The starting design was a nanobody (VHH) modelled against a bacterial DUF302 domain-containing protein, lying along one helix and reaching over to the end of the target's chain. All structures and binding effects described here are computed estimates that only experiments could confirm. Numbering runs sequentially along each chain rather than by an antibody scheme.

Target sequence: MYAFDVTVNQSIEDAIETLTAVLKNHHLGIVSDVNVQAIIKNKLDEDIPGYRMLGACNPKLAKRVIDADPRAGTLLPCNIVASENDGKTTFYFMDPKTVFSLTDNEEILAVAKEADEILAKVKAELS

Starting nanobody sequence: DVQLQASGGGSVQAGGSLRLSCVASQNIPDSVTSGWYRQVPGSQRERVALIYKTATLYAGSVEGRFTISRDNAKNSIYLQMNNLKPEDSAVYYCRAGDGESYWGQGTQVTVSS

This is the structural model for those sequences.
Amino acid sequence: MYAFDVTVNQSIEDAIETLTAVLKNHHLGIVSDVNVQAIIKNKLDEDIPGYRMLGACNPKLAKRVIDADPRAGTLLPCNIVASENDGKTTFYFMDPKTVFSLTDNEEILAVAKEADEILAKVKAELS
Amino acid sequence: DVQLQASGGGSVQAGGSLRLSCVASQNIPDSVTSGWYRQVPGSQRERVALIYKTATLYAGSVEGRFTISRDNAKNSIYLQMNNLKPEDSAVYYCRAGDGESYWGQGTQVTVSS
């Protein structure tokens, strides 16, 4: 499985603010935010529930990955999806150990383990 | 229903301090995101500060000057406001809730030059 999840009892905008505060405690910042709901409405004139693709970044971890293999930037940042249904928001976290297993590079796999431990703590705090 | 009562507003000169209090009629668990918001007439409410467990987040305009805190024994959320500026004048609201929006009554803060 390439993702793990947690559901919070907040609307998507409130939930993202809570996530932002929790990520900050773990030295992660949100560096990208794609509003897929708005894109789908604008491009296809179709309605979907709230859906956001967020990129979370620890610059030190990102630099270690890029230094080890510049192609590995295609596996960055740590993607987090926020999906809203019935007034609640589910966060889906990219599983770094699964995604970075696409390479045998030992430094990248070490970063993947560190990122996995960090995201597990973020998930536990949101539970 | 949970009732939230905000208090501690008032008039103060620029550079002064105020402490806002928000008392809930029931326990507010740490796992419930709580915060302070403010509104100037004709504008949308803006988030000033939030607290979730040990995590806090502040609006950039107040960071370093305001501190949010929680006292679970008193079912209370506080906002310590230091080095107040005229731009901080607004009605301040507290909020606590998951899935339902729980808003307190507002308390007016007026900062004069």

CDR2 supplied most of the contacts. Its Tyr52 rested against the target's Thr18, Val22, Glu125 and Leu126 and hydrogen bonded to the backbone of the last two. Binder Lys53 bonded to the backbone of target Glu125 and Ser127, and Thr54 to target Asn25. Along the helix, binder Leu50 lay against Glu17, Ala55 against Ala21 and Val22, and Leu57 against Thr20 and Ala21.

Elsewhere, Thr33 in CDR1 hydrogen bonded to target Thr18, while framework Arg47 and CDR3 Arg95 formed salt bridges with target Glu17 and Asp14, respectively. The backbone of CDR3 Asp98 and Gly99 bonded to Asn9 in a target loop. This design served as the current lead when the swaps began.

Round 1 combined L50M and L57S in CDR2 with G99A in CDR3. In simulations of the complex, the variant was predicted to bind far less favorably than the current lead. It had no reliable placement on the target. Serine offers much less nonpolar surface to target Thr20 and Ala21 than leucine, but the effect could not be assigned to any one swap.

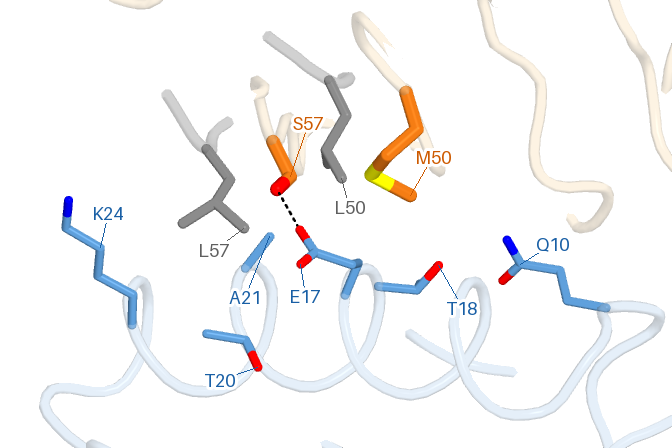
L50M and L57S near target Glu17, Thr20 and Ala21, with old side chains in gray, new ones in orange and target residues in blue. The close-ups each come from a single predicted structure, whose polar contacts are dashed; the discussion ignores those that don't recur across predictions.

Round 2 took G99A alone. Introduced into the current lead, it was predicted to impair binding severely. Position 99 lost its backbone hydrogen bond to target Asn9, and binder Asp98 ended up near the like-charged target Asp14. The added methyl group may have shifted the loop, trading a hydrogen bond for repulsion.

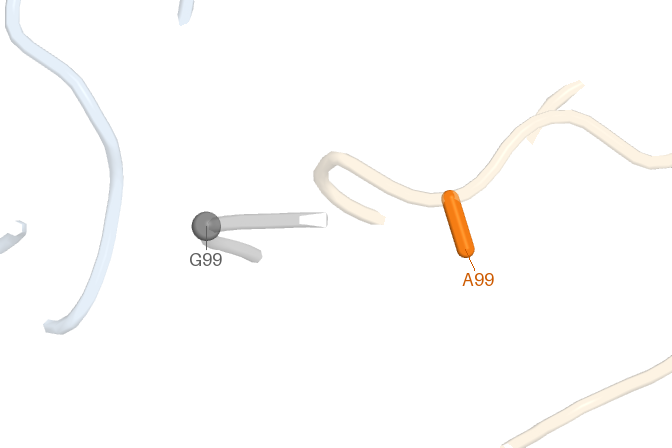
G99A with the old binder laid onto the new pose, where no target residue is close enough to be drawn.

Round 3 tested L57W, and the computed result was far worse than the current lead. Leucine had fitted against target Thr20 and Ala21, whereas the tryptophan variant found no dependable pose. A large, rigid indole probably needs more room than this patch of helix allows.

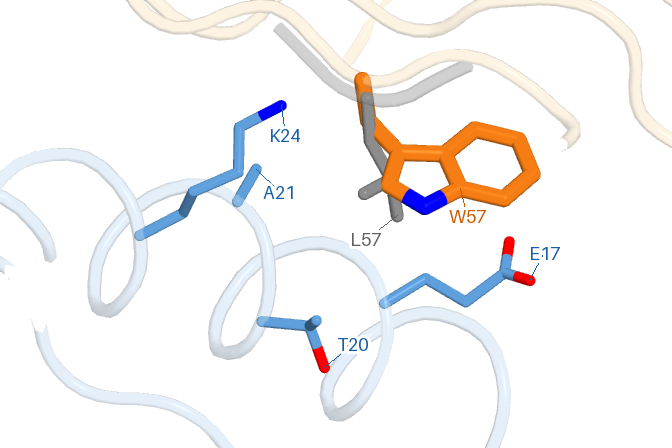
L57W overlaid on the earlier pose, beside target Thr20, Ala21 and Lys24.

Round 4 made the swap L50Y. Judged against the current lead, its modelled hold on the target was much looser. Leu50 had lain against target Glu17, and with tyrosine the complex could not be placed reliably. The longer, stiffer ring may have crowded the helix.

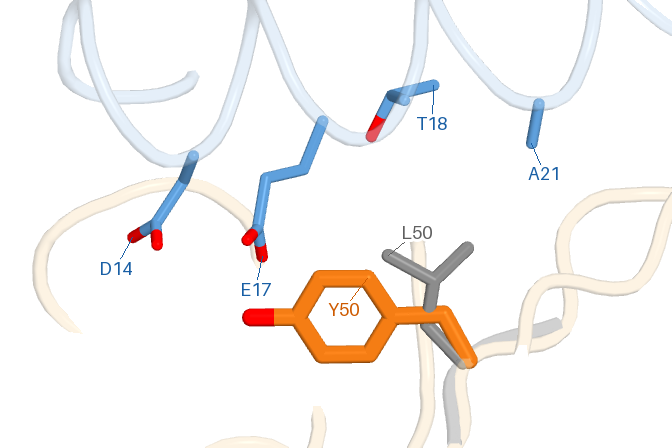
L50Y overlaid on the earlier pose, beside target Asp14, Glu17 and Thr18.

Round 5 brought together L50V, Y52F and K53H, all in CDR2. The simulated variant was expected to bind far less favorably than the current lead. No clear binding mode emerged. Phenylalanine lacks tyrosine's hydroxyl and histidine lacks lysine's reach, so hydrogen bonding to the target's terminal backbone may have suffered, while valine could have fallen short of target Glu17.

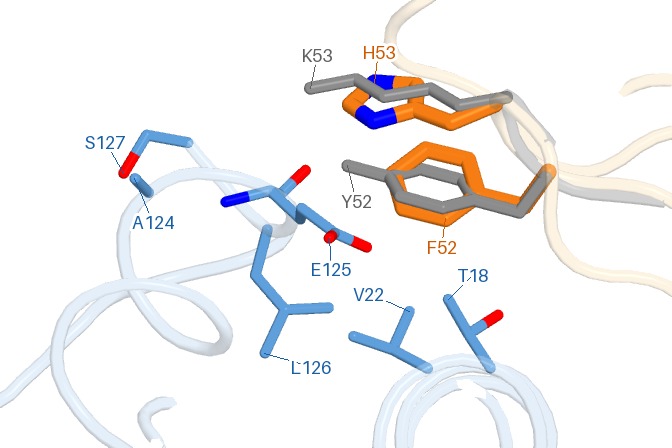
Y52F and K53H overlaid on the earlier pose, near target Val22, Glu125, Leu126 and Ser127.

Round 6 introduced T54Q, A55Y and R95K, which together were predicted to weaken binding greatly. The pose became uncertain. Tyrosine put a bulky ring where alanine had sat close against target Ala21 and Val22, making crowding plausible. The other swaps altered the binder's partners for target Asn25 and Asp14 and may also have contributed.

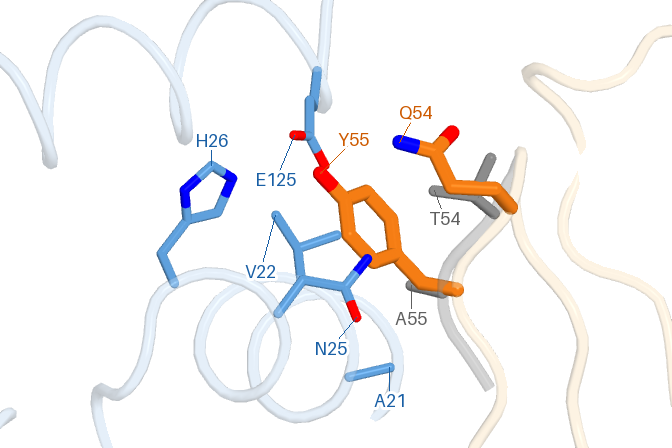
A55Y and T54Q overlaid on the earlier pose, near target Ala21, Val22 and Asn25.

For round 7, Y52F, L57I and R95L gave a computed outcome far below the current lead. The variant did not settle on the target. Leucine cannot replace the salt bridge from Arg95 to target Asp14, though the missing hydroxyl at 52 and the altered branching at 57 were also possible causes.

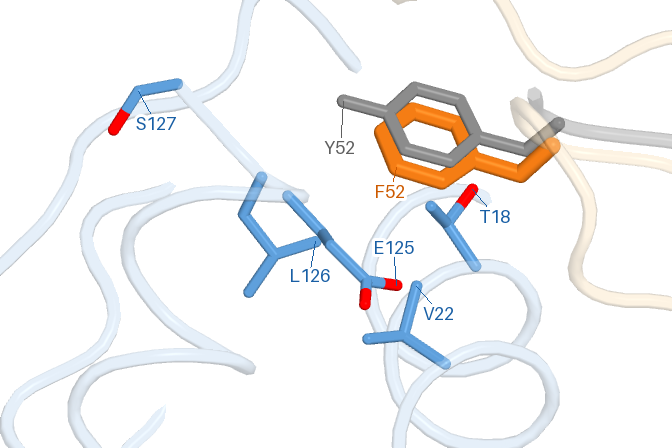
Y52F near target Thr18, Val22, Glu125 and Leu126.

Round 8 combined Y52K, K53T and R95K. The variant's predicted grip was far looser than the current lead's. No trustworthy pose was found. Lysine at 52 replaced the ring against target Val22 and Leu126 with a flexible, charged chain. Lysine at 95 kept the charge facing target Asp14, but its merit could not be judged in this company.

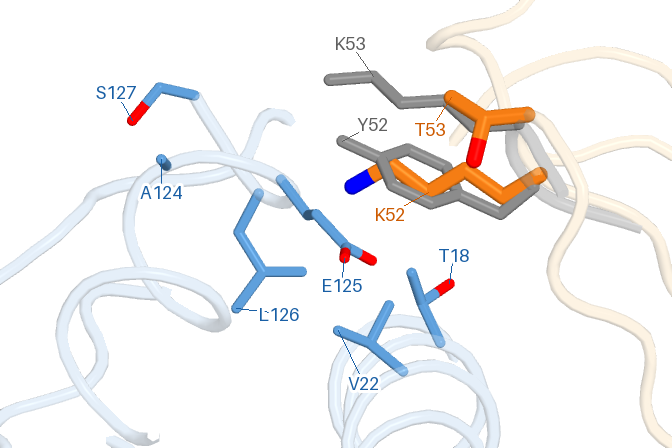
Y52K and K53T overlaid on the earlier pose, near target Val22, Glu125 and Ser127.

Round 9 tried T56N, L57S and G99M. Simulations predicted much less favorable binding for this variant than for the current lead. Its position on the target was unresolved. Binder Thr56 had only grazed target Ala21 and Lys24, so the swaps at 57 and 99, which had more substantial contacts to lose, seemed likelier causes.

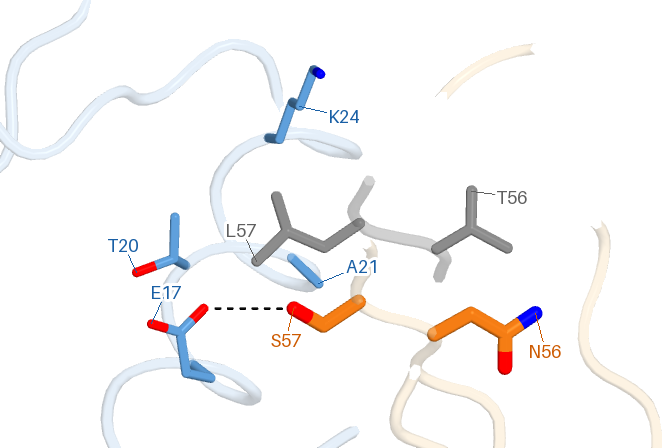
L57S and T56N near target Thr20, Ala21 and Lys24.

Round 10 put Y52D, A55L and L57V into CDR2, and they were expected to impair binding badly. The model offered no firm placement. All of these positions had faced target Ala21 or Val22, and the swaps brought a negative charge, extra bulk and a shorter reach to that nonpolar patch at once.

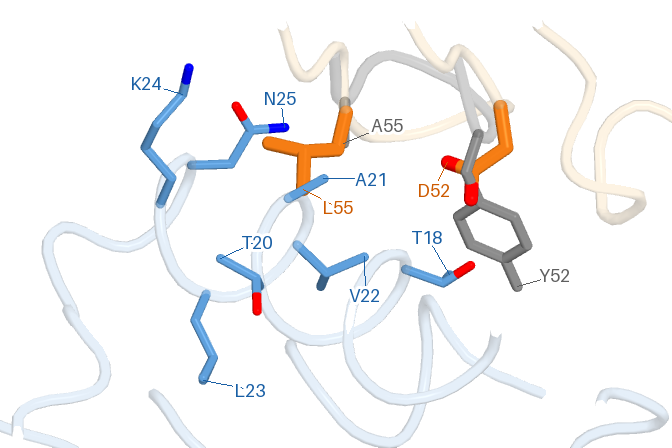
Y52D and A55L overlaid on the earlier pose, near target Thr18, Ala21 and Val22.

Round 11 tested G97F in CDR3, and the computed result was better than the current lead. Glycine had made no consistent contact, whereas the phenylalanine ring lay against target Gln10 and Asp14. Even polar residues have carbon stems that a ring can cover, and the gain probably came from this added contact surface. The variant became the current lead.

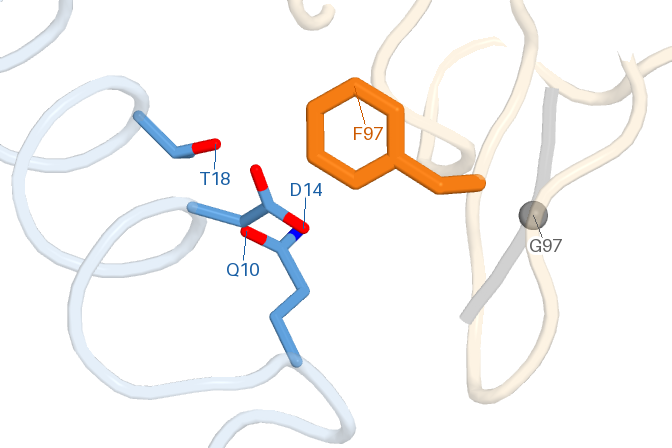
G97F beside target Gln10, Asp14 and Thr18.

Round 12 made the swap Y52V. Against the current lead, the modelled hold was far looser. Tyrosine had spanned target Thr18, Val22, Glu125 and Leu126 and bonded to the Glu125 backbone, while valine left no reliable pose. Nonpolar character alone was apparently not enough without tyrosine's reach or hydroxyl.

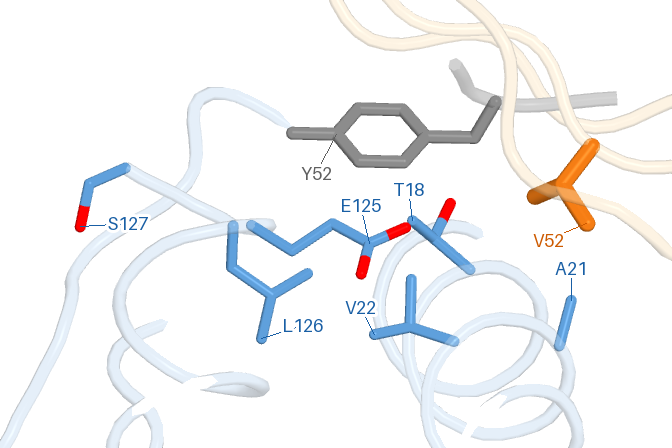
Y52V near target Thr18, Val22, Glu125 and Leu126.

Round 13 combined I28L and S31N in CDR1 with G99S in CDR3. In simulations, the variant was predicted to bind more favorably than the current lead. Position 28 still had no lasting target contact, Asn31 just brushed target Gln10, and Ser99 kept the backbone hydrogen bond to target Asn9. Binder Tyr52 stopped resting against target Glu125 but still bonded to its backbone.

These small shifts did not explain the gain, and no single swap could be credited. Ser99 did show that the Asn9 bond could form without glycine, at least with Phe97 present. All three swaps joined G97F in the current lead.

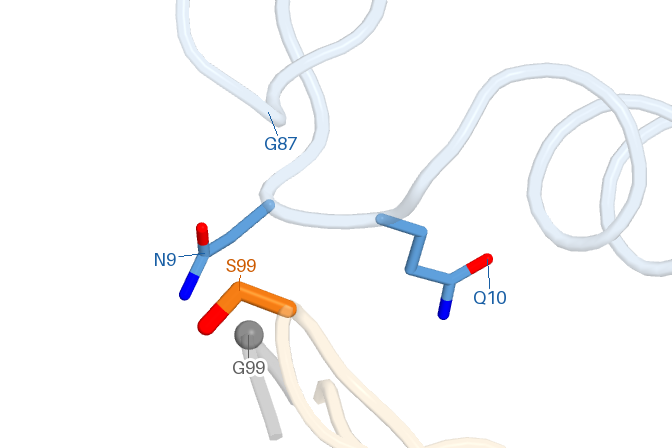
G99S near target Asn9, Gln10 and Gly87.

Round 14 introduced T56F, L57V and S99H, with a large predicted loss of binding. Phe56 only skimmed target Ala21 and Lys24, as threonine had, and Val57 touched those residues instead of Thr20 and Ala21. His99 kept the backbone bond to target Asn9 and also leaned against it, while binder Thr54 gained a hydrogen bond to target Glu125. Losing the Thr20 contact may have mattered, but the contacts did not account for so large a drop.

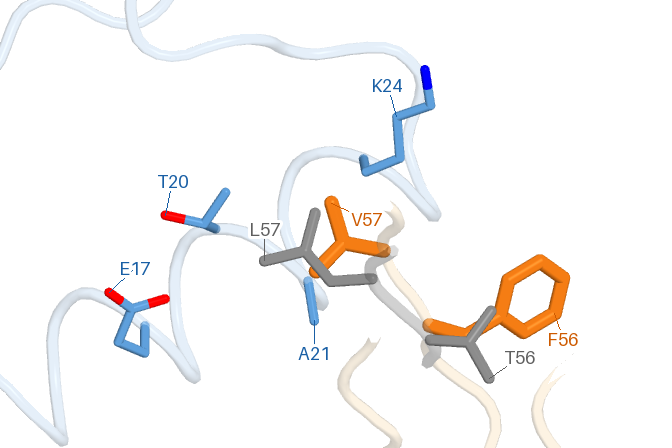
L57V and T56F near target Thr20, Ala21 and Lys24.

In round 15, N31S, L50R and F97V produced a computed result far worse than the current lead. Arg50 formed salt bridges with target Asp14 and Glu17 and hydrogen bonds to Thr18 and the Asp14 backbone. Ser31 and Val97 touched the same target residues as their predecessors, and binder Tyr52 and Asp98 gained hydrogen bonds.

However, binder Leu57 left target Thr20 and Ala21 for Glu17, and Ala55 lost a contact it had acquired with target Asn25. The new polar contacts may have come at the cost of CDR2's close fit, though the smaller side chain at 97 could share the blame.

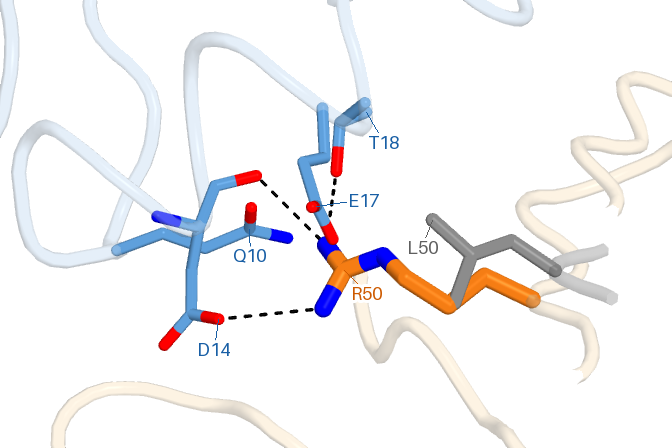
L50R near target Asp14, Glu17 and Thr18.

Round 16 tried T56V, L57W and F97L. The predicted hold was much looser than the current lead's. The variant could not be positioned with confidence, as with L57W alone in round 3. Tryptophan facing target Thr20 and Ala21 was therefore the likeliest cause, which left little to be learned about the other swaps.

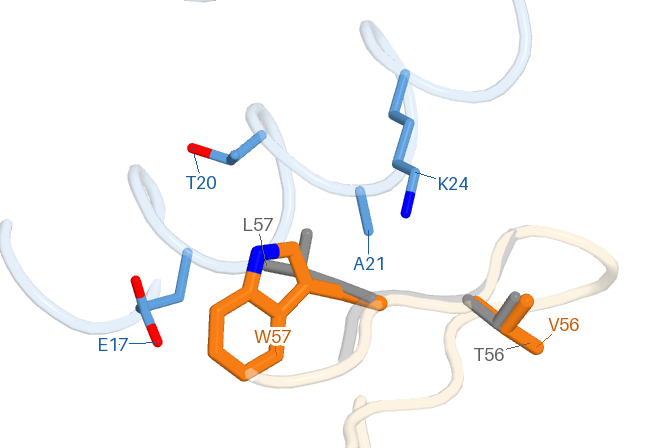
L57W and T56V overlaid on the earlier pose, near target Thr20, Ala21 and Lys24.

Round 17 tested F97T alone, and its computed binding was less favorable than the current lead's. Threonine hydrogen bonded to target Asp14 but gave up the ring's contact with Gln10 and Asp14. Covering that surface seemed to be worth more than a hydrogen bond that water could also supply.

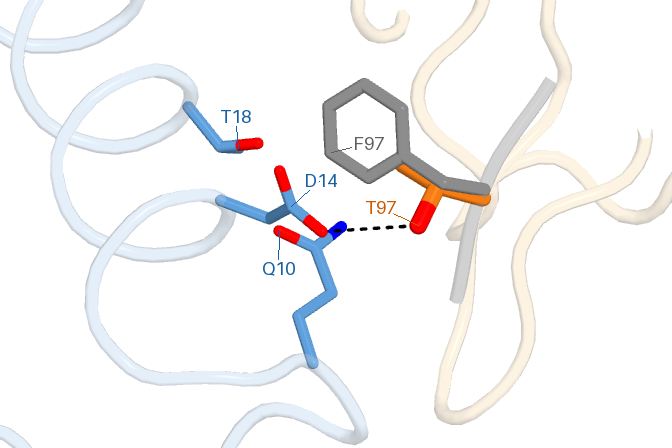
F97T beside target Gln10, Asp14 and Thr18.

Round 18 introduced A55G, F97L and S99G, which were predicted to impair binding heavily. No convincing pose remained. Glycine at 55 removed the methyl group from beside target Ala21, Val22 and Asn25, and leucine replaced the ring at 97. Gly99 had been present in earlier leads, so the other swaps were the stronger suspects.

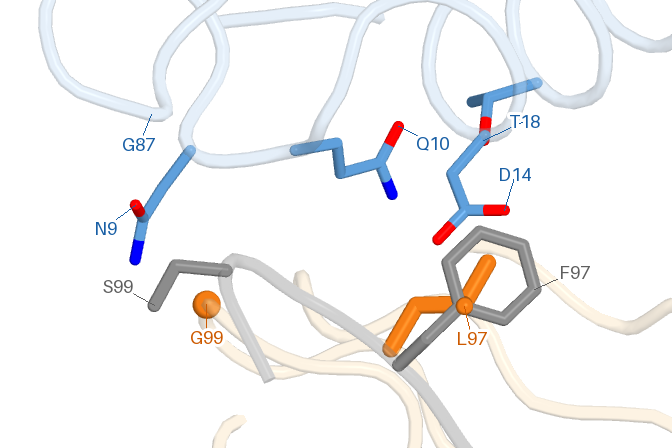
F97L and S99G near target Asn9, Gln10 and Asp14.

Round 19 took Y52D alone, and the computed outcome was far worse than the current lead. The variant lacked a dependable pose. Aspartate was probably too short and polar to replace the ring against target Thr18, Val22 and Leu126, and its charge would be a poor match for nearby Glu125.

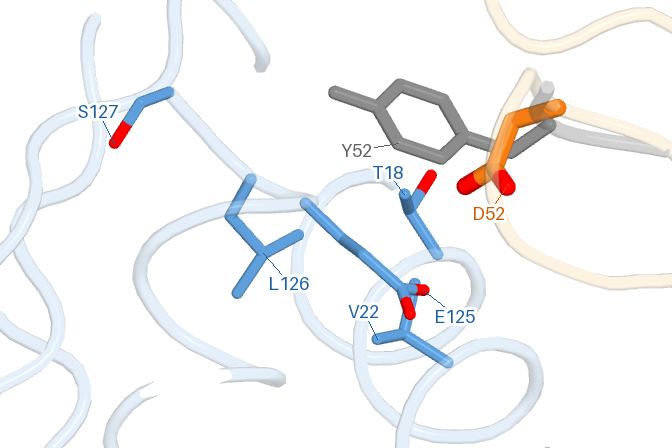
Y52D overlaid on the earlier pose, near target Thr18, Val22, Glu125 and Leu126.

The best design overall was the round 13 variant, carrying I28L, S31N, G97F and G99S. It was predicted to bind far better than the starting design, with a confidently modelled interface. That interface also included a hydrogen bond from binder Thr33 to target Gln10 and a salt bridge from framework Glu63 to target Lys24.

Final nanobody sequence: DVQLQASGGGSVQAGGSLRLSCVASQNLPDNVTSGWYRQVPGSQRERVALIYKTATLYAGSVEGRFTISRDNAKNSIYLQMNNLKPEDSAVYYCRAFDSESYWGQGTQVTVSS

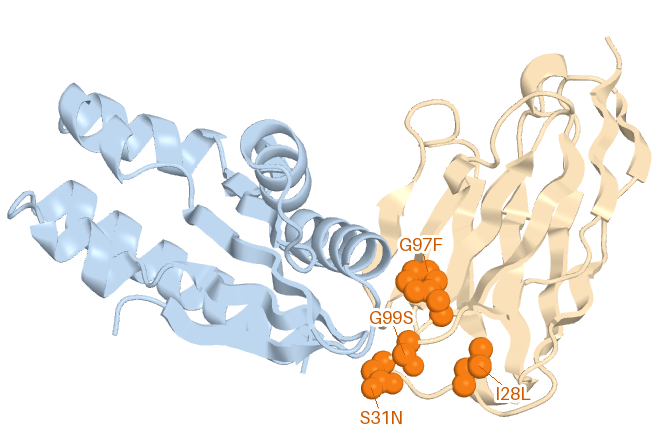
The whole final complex, with the target in pale blue, the binder in pale orange and side chains that differ from the start as orange spheres.

For this target, the predictions favored a closely fitted CDR2: tyrosine at 52 spanning the target's helix and chain end, and medium-sized leucines at 50 and 57. The best design also kept a small Ala55 against the helix, Thr33, Lys53 and Thr54 as hydrogen-bonding partners, and Arg47 and Arg95 opposite target Glu17 and Asp14, although none of these was tested alone. In CDR3, the predictions favored an aromatic ring at 97 over target Gln10 and Asp14, and a residue at 99, here serine, that preserved the backbone bond to target Asn9.

The predictions argued against tyrosine at 50, tryptophan at 57, valine or aspartate at 52, threonine in place of Phe97 and, in the starting design, alanine at 99. They gave no support to adding hydrogen bonds or salt bridges at the expense of close packing along the helix.